Client: The target is the glyceraldehyde dehydrogenase medium chain (cutB) from Sulfolobus acidocaldarius: MYPPEFSYVRAESLQEALKFLEGNDNTRPLAGGQSLIPMLKLRVLSPDYILDINRLNELNYVKTSLNGVSIGALTRYHDILSNDIVKSKVPLMHHATRTIGDMQVRNMGTIGGAISNADPASDMPVVLTALNATIILSSASGSRSVKALDFFKGPFTTDTNKGELVTQIEVPVLDGYKTVYKKVVRRAGDYALASVALAIKLKGNEIEDIKLAYGGVHDKPFRAMEVEKNVIGKKLNDDLVKDIASKVSSQINPPSDHRGSSWYRREVVKVLTMKAFKEVA

The starting nanobody is: QVQLVESGGGVVQPGRSLRLSCAASGFTFSDYYMGWYRQAPGKQRELVAYIYGSSGSTYYADSVKGRFTISRDNSKNTMYLQMNSLKPEDTAVYYCARGDWSLEDYFDYWGQGTQVTVSS

A model of the two together, with the target as the first chain:
């Protein structure tokens, strides 16, 4: 008998959790109900340890900061959805959170767990990529900051080093931007077949700044940076939007799977792009 | 029909190298990410590496990182695993698998496997 057994350990403080991670290889942090199980399926072996960090209330917060909004990694989706600071200052995140599953899923999921799992079809990684949020990684020896554009490395793969734990997310406040999050799912509550996060600042009808990111259609959240740069200063109209949709569709790398073909996902991206721009126009 | 055929296994001494191949047919190879799994006697099947379709993004298990290299040639519908500095712990049946990230197991089709034995 070779059992897939592990030792369960509960940390009572962040310092305790980080020291445990430093001293014990093959340990998986548990945040929320089941946020780490998909990573186990991808990572070849059952961990020797499950480190339960759910009691670390110091990581459960939403507060303003000089540079935007600080969100603790153990903050639940439910709490993000109902939070007045997020609603007013980071509406893109609020809108995306509303699309996540039912209330039971939102009560069990955490922002830190979602981005650490890094499912290509997950909603929160797309939002953070559009905002180029700052992710704080902590270890027993200190902490470091990583931008969302550098954090997501591929399917279920992040810039997290051994012994590190995501502890905080910093999101910028984009005053004067209109934002929208849209996704297409095969069934209500499923992960996206494709998704789009758009933040746009207009001066009259002219694009002053734009942030455009996609989920489910690349190996990681796709930020359409070349398209963004090429449209600065142009007037927003239907022809420009069609051009944007076509260019993004050609630059993404969608997979084929039982939910949909690569070809179908490219067509969905075109439609989602046009719908997102229509909502902000 | 989807077919995945592994080859290149064998018996080698520690410190030596082997190159595994997976010939794929029955689907648009470049649209799918592909992976190598292995199963040692008495152990669960474990993910060794995967490679994403046209972008070429890769992932490696910690136990093989730096020693193994996954690659693909989409024009030949073939995936490869270059295994350097082999250790006795690498002894296993190696399986080629086709990715489907929407499934719980993240892979939907498997080859028959090829045996790799590292022993002195």
């Amino acid at each position: 008998m070779y059992p897939p057994e592990f030792s369960y350990v509960r940390a009572e403080s962040l310092q305790e959790a980080l020291k445990f991670l430093e001293g014990n290889d093959n340990t998986r942090p548990l945040a929320g109900g089941q946020s780490l199980i998909p990573m186990l399926k991808l990572r070849v072996l059952s961990p020797d340890y499950i480190l339960d960090i759910n009691r670390l209330n110091e990581l459960n917060y939403v507060k303003t900061s000089l540079n935007g909004v600080s969100i603790g990694a153990l903050t639940r989706y439910h709490d993000i959805l109902s939070n007045d600071i997020v609603k007013s200052k980071v509406p893109l995140m609020h809108h995306a959170t509303r699309t996540i599953g039912d209330m039971q899923v939102r009560n069990m999921g955490t922002i830190g767990g979602a981005i650490s799992n890094a499912d290509p079809a997950s909603d929160m990684p797309v939002v953070l990529t559009a905002l180029n949020a700052t992710i704080i990684l902590s270890s027993a020896s200190g902490s470091r900051s990583v931008k969302a554009l550098d954090f997501f490395k591929g399917p279920f793969t992040t810039d997290t080093n051994k012994g590190e734990l995501v502890t905080q997310i910093e999101v910028p406040v984009l005053d004067g931007y209109k934002t929208v999050y849209k996704k297409v799912v095969r069934r209500a509550g499923d992960y996206a077949l494709a998704s789009v996060a758009l933040a746009i600042k207009l001066k009259g009808n002219e694009i002053e700044d734009i942030k455009l990111a996609y989920g489910g259609v690349h190996d990681k959240p796709f930020r359409a940076m070349e398209v963004e740069k090429n449209v600065i200063g142009k007037k927003l109209n239907d022809d420009l939007v069609k051009d944007i949709a076509s260019k993004v569709s050609s630059q993404i790398n969608p997979p084929s799977d039982h939910r949909g073909s690569s070809w179908y996902r490219r067509e969905v991206v075109k439609v989602l792009t046009m719908k997102a721009f229509k909502e902000v126009a | 029909q989807v077919q995945l055929v592994e080859s290149g296994g064998g018996v080698v001494q520690p410190g030596r190298s082997l190159r595994l191949s997976c010939a794929a047919s029955g689907f648009t190879f470049s649209d799918y990410y592909m992976g190598w799994y292995r199963q040692a006697p008495g152990k669960q099947r474990e993910l060794v590496a995967y490679i994403y379709g046209s972008s070429g993004s890769t992932y490696y298990a910690d136990s093989v990182k730096g020693r193994f290299t996954i690659s693909r040639d989409n024009s030949k519908n073939t995936m490869y695993l270059q295994m350097n500095s082999l250790k006795p712990e690498d002894t296993a049946v190696y399986y080629c698998a086709r990715g489907d990230w929407s499934l719980e197991d993240y892979f939907d089709y498997w080859g028959q496997g090829t045996q790799v034995t590292v022993s002195s």

Consultant: Every structure and effect on binding discussed here comes from computation rather than experiment.

Client: In the first round, how does S55Y with D100T rank against the starting template?

Consultant: Far below it in predicted binding. In the template, S55 in CDR2 hydrogen-bonds to target D219, and D100 in CDR3 to target H258. The variant has no reliable pose, so neither mutation can be singled out.

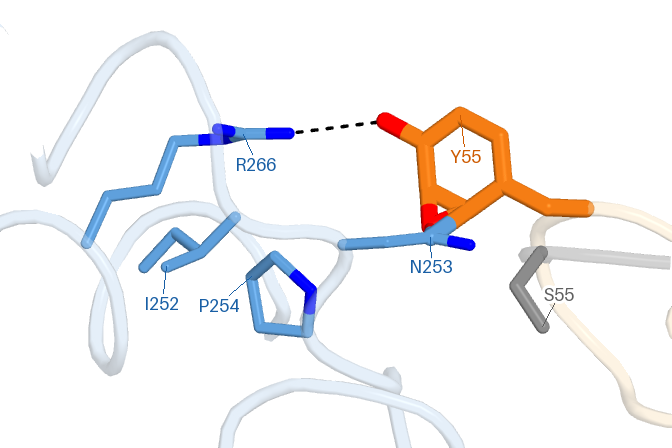
S55Y near target N253 and R266, with the old binder overlaid on the new pose (old side chain gray, new orange, target residues blue). Here and below, any dashes link polar atoms that lie close in one sampled model; only those that persist from model to model count as bonds in the text.

Client: Does S57Y with E104P retain, exceed or fall short of the template's binding?

Consultant: It is predicted to fall far short, with no dependable placement. S57 in CDR2 hydrogen-bonds to target D219, whereas E104 in CDR3 only grazes target K41. Tyrosine may be too bulky to replace that serine.

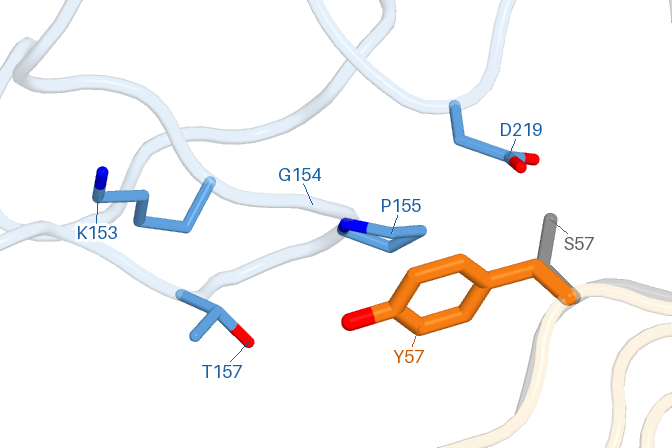
S57Y near target P155 and D219, with the old binder overlaid on the new pose.

Client: Should the combination of Y50W, W101F and E104P be avoided?

Consultant: No, it slightly boosts predicted binding and becomes the template. W50 in CDR2 still rests on target P155, but gives up tyrosine's hydrogen bonds. F101 in CDR3 keeps target P120 and trades G216 and P255 for P155 and F156, a nonpolar patch suited to a phenyl ring. Binder P104 makes no lasting contact, and its acceptance here casts suspicion on S57Y in the previous round.

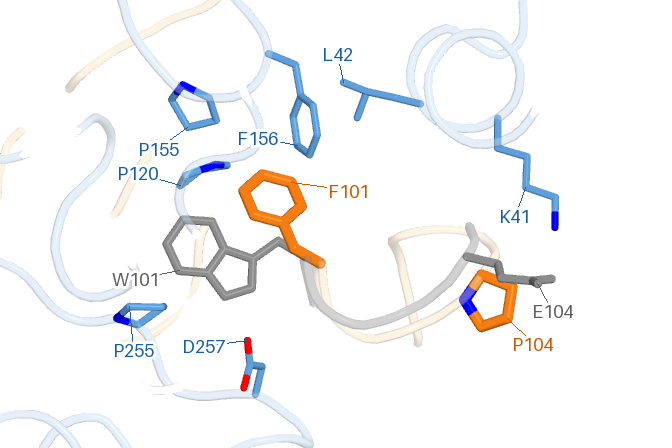
W101F and E104P with target K41, P120, P155 and F156.

Client: Can D31H with Y52L be regarded as beneficial?

Consultant: No, it is modelled as highly detrimental, leaving no trustworthy pose. D31 in CDR1 normally hydrogen-bonds to target S256, while Y52 in CDR2 bonds to the backbone of target N253. Leucine lacks tyrosine's hydroxyl, though either mutation could be responsible.

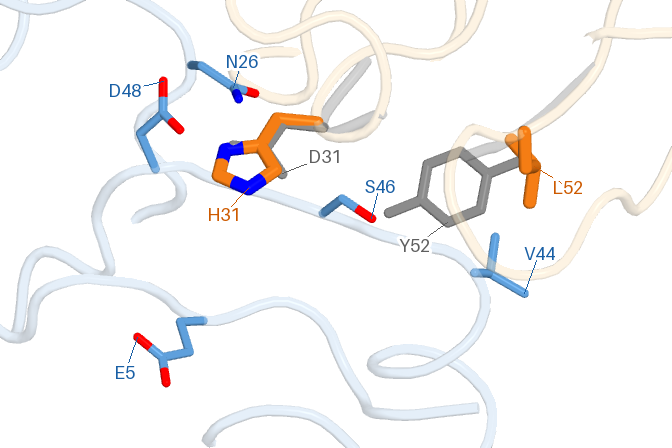
D31H and Y52L near target V44 and S46, with the old binder overlaid on the new pose.

Client: Should S54N with F101W worry me or encourage me?

Consultant: It merits mild worry, as binding is predicted to worsen slightly. S54 in CDR2 hydrogen-bonds to target N253, which asparagine merely brushes. Binder W101 exchanges target F156 for P255. The lost bond is a plausible cause, and the template stays.

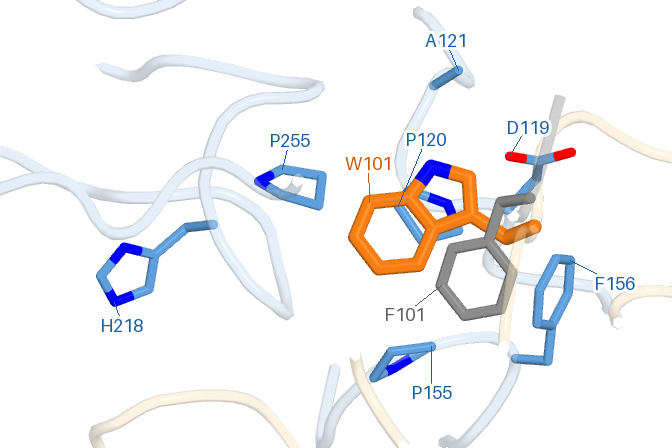
F101W with target P120, P155, F156 and P255.

Client: True or false: G53P with F101W would cost some binding.

Consultant: False; predicted binding rises slightly, making this the template. Where glycine has no stable contact, P53 in CDR2 lies against target P255 and forms a backbone hydrogen bond to N253. Binder W101 keeps only target P155, while framework Y37 and Q44 gain bonds to target L42 and R43. Since F101W also appears in the previous round, the proline is the likelier contributor, perhaps by stiffening its loop.

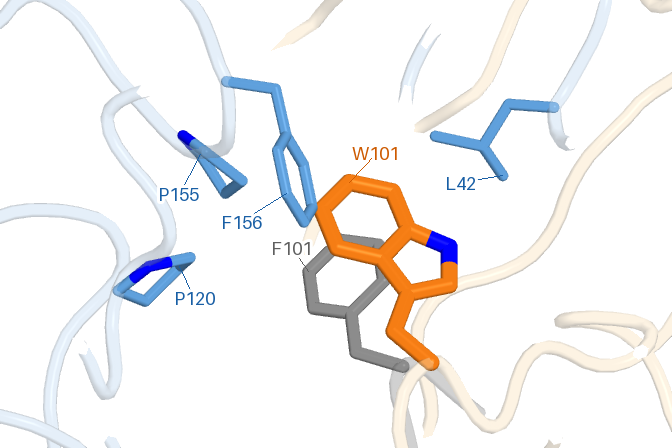
F101W with target L42, P120, P155 and F156.

Client: Where does S55G with S57N rank against this template?

Consultant: Far below it, by prediction. Binder G55 loses only marginal contacts, and N57 still hydrogen-bonds to target D219, so local contacts don't explain the size of the drop. Bonds to target L42, R43 and N253 disappear elsewhere, suggesting a wider disturbance.

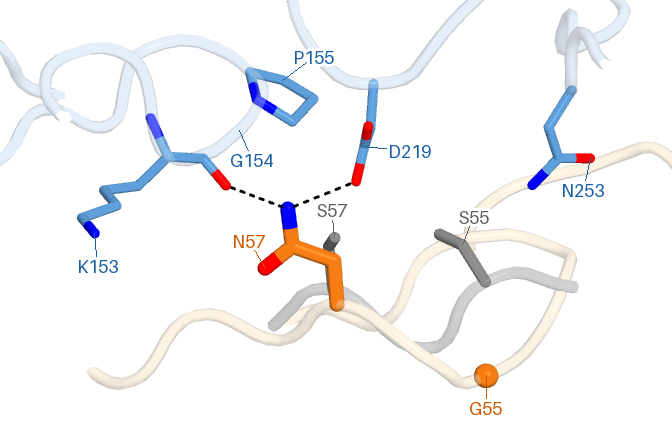
S57N and S55G with target P155, D219 and N253.

Client: Does S55G with L103Y match, beat or trail the template?

Consultant: It trails slightly in predicted binding. Y103 in CDR3 leans on target H258 as leucine does, but bonds to target R43 and N253 are again lost. With S55G common to both rounds, the earlier, larger drop probably owes more to S57N.

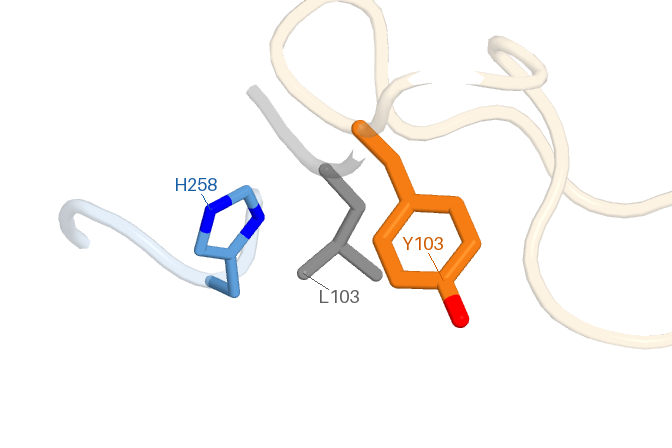
L103Y with target H258.

Client: Should I avoid combining S55G, W101L and Y106W?

Consultant: No, predicted binding improves, and all three enter the template. In CDR3, Y106 touches target P38 and L42, whereas W106 reaches target K41, V44, L45 and F156, a largely hydrophobic surface that may suit the bigger ring. Binder position 101 moves from target P155 to F156, and binder G55 has no regular partner. The whole pose shifts too, bringing binder P104 onto target L40, so no mutation gets sole credit.

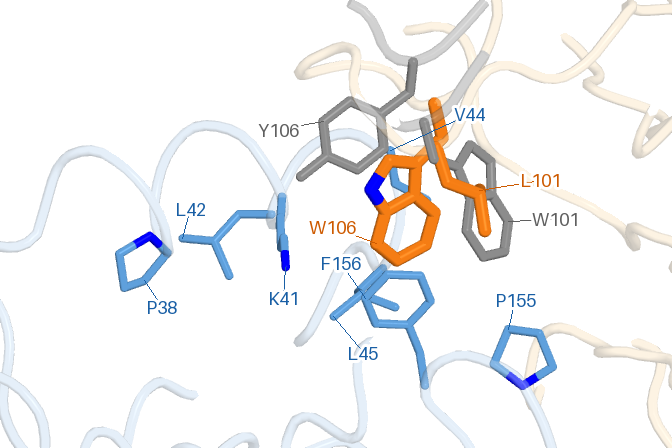
Y106W and W101L with target K41, V44, L45 and F156.

Client: Are S54R, L101F and L103F beneficial together?

Consultant: Yes, slightly, in the predictions, and they are carried forward. Binder S54 now only skims target N253, but the longer arginine hydrogen-bonds to target N253, S262 and the P254 backbone. That may outweigh the like charge of nearby target R266. Binder F101 adds target P155 to F156, and binder F103 stays against target H258.

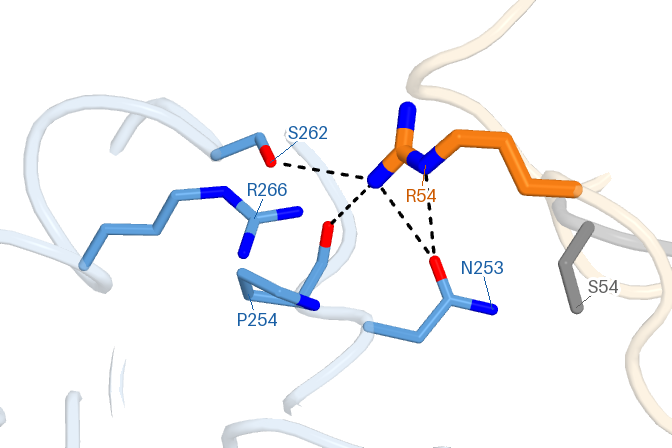
S54R with target N253, P254, S262 and R266.

Client: Is D31T with P104Q cause for concern or for hope?

Consultant: Some concern, as binding is expected to slip slightly. Binder T31 keeps the bonds to target S256, and binder Q104 still meets target L40. However, binder R54 loses its hydrogen bonds, which may explain the dip. The template stands.

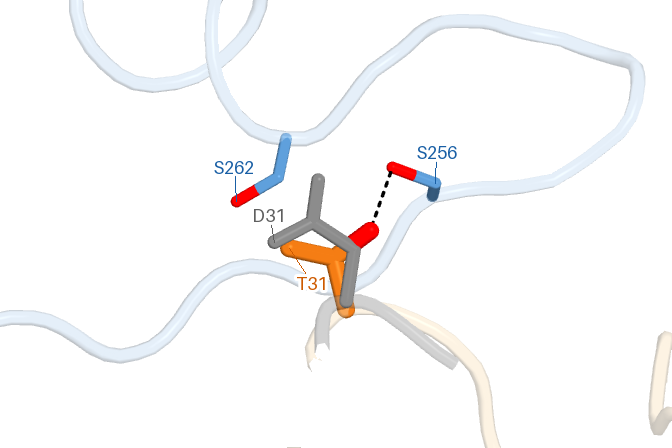
D31T with target S256 and S262.

Client: True or false: Y33F would sacrifice some binding.

Consultant: False; computed binding gains slightly, and the mutation joins the template. Neither ring at this CDR1 position consistently touches the target here, so the contacts offer no explanation.

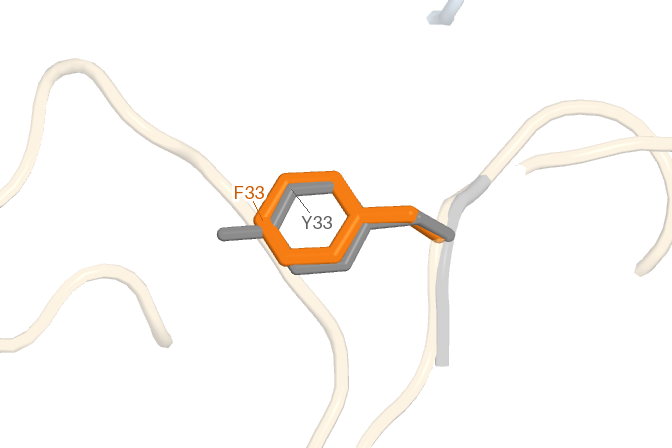
Y33F, with no target residue close enough to draw.

Client: How does D31S rank against the template?

Consultant: Far below it in modelled binding. Serine preserves the hydrogen bonds to target S256 but loses contact with target S262, and framework L47 leaves target V44. New contacts elsewhere, including a salt bridge from binder D62 to target K162, apparently don't compensate. Aspartate's shape or charge seems to matter beyond its hydrogen bonds.

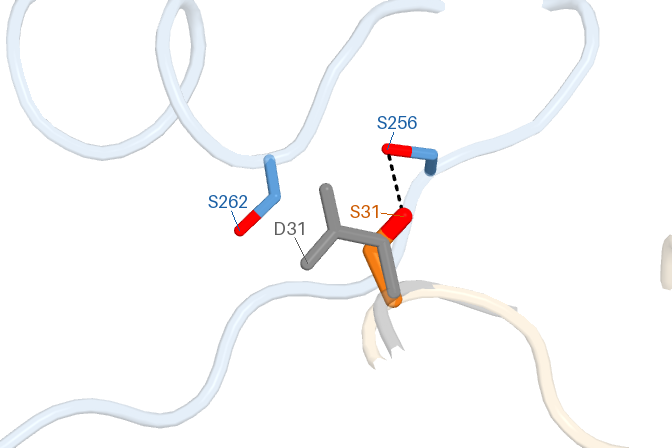
D31S with target S256 and S262.

Client: Do Y52N, R54L and S102E together retain, exceed or fall short of the template's binding?

Consultant: They are predicted to fall far short, with no credible pose. They remove binder Y52's ring, which lies against target P155, H218, D219 and N253, and binder R54's hydrogen-bonding group. Binder S102 sits against target R259, where glutamate might look attractive, but its own effect can't be separated.

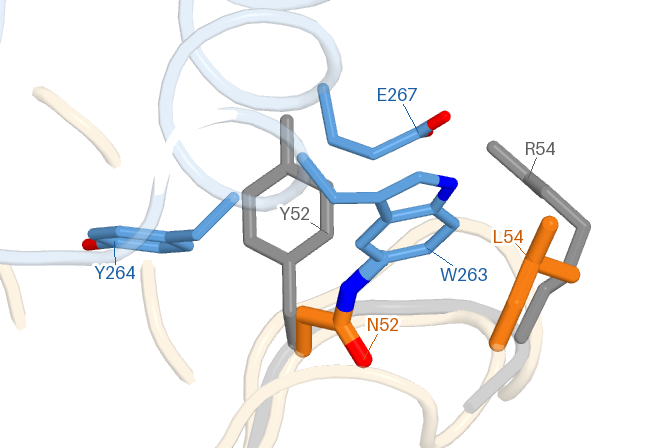
Y52N and R54L near target W263, Y264 and E267, with the old binder overlaid on the new pose.

Client: Which design comes out best overall?

Consultant: The template carrying Y33F, Y50W, G53P, S54R, S55G, W101F, L103F, E104P and Y106W, which has a confidently modelled interface and is predicted to bind far better than the start: QVQLVESGGGVVQPGRSLRLSCAASGFTFSDYFMGWYRQAPGKQRELVAWIYPRGGSTYYADSVKGRFTISRDNSKNTMYLQMNSLKPEDTAVYYCARGDFSFPDWFDYWGQGTQVTVSS

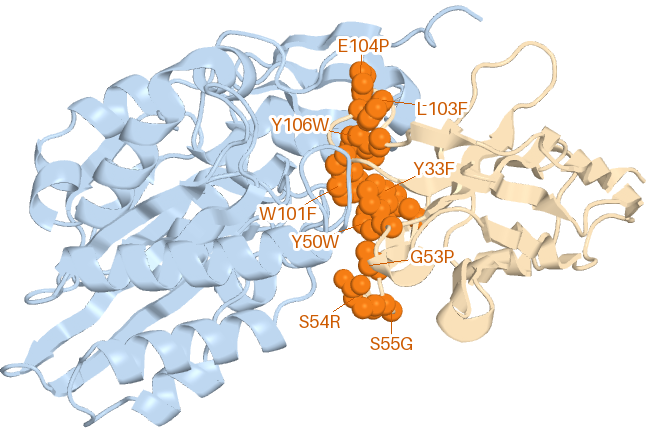
The final complex, with the target pale blue, the binder pale orange and the mutated side chains as orange spheres.

Client: What does this target want from a binder?

Consultant: The predictions favor aromatic rings on its nonpolar patches: binder W50 and F101 around target P155, binder W106 across target V44, L45 and F156. They also favor hydrogen bonds along target N253 to S262, supplied by aspartates at binder 31 and 100, tyrosine at 52, the proline backbone at 53 and arginine at 54. A small serine at binder 57 appears to suit target D219.

They argue most directly against serine at binder 31. Larger residues at 57 and replacements for Y52 or D100 also look risky, though that evidence, like most of the gains, comes from combined mutations.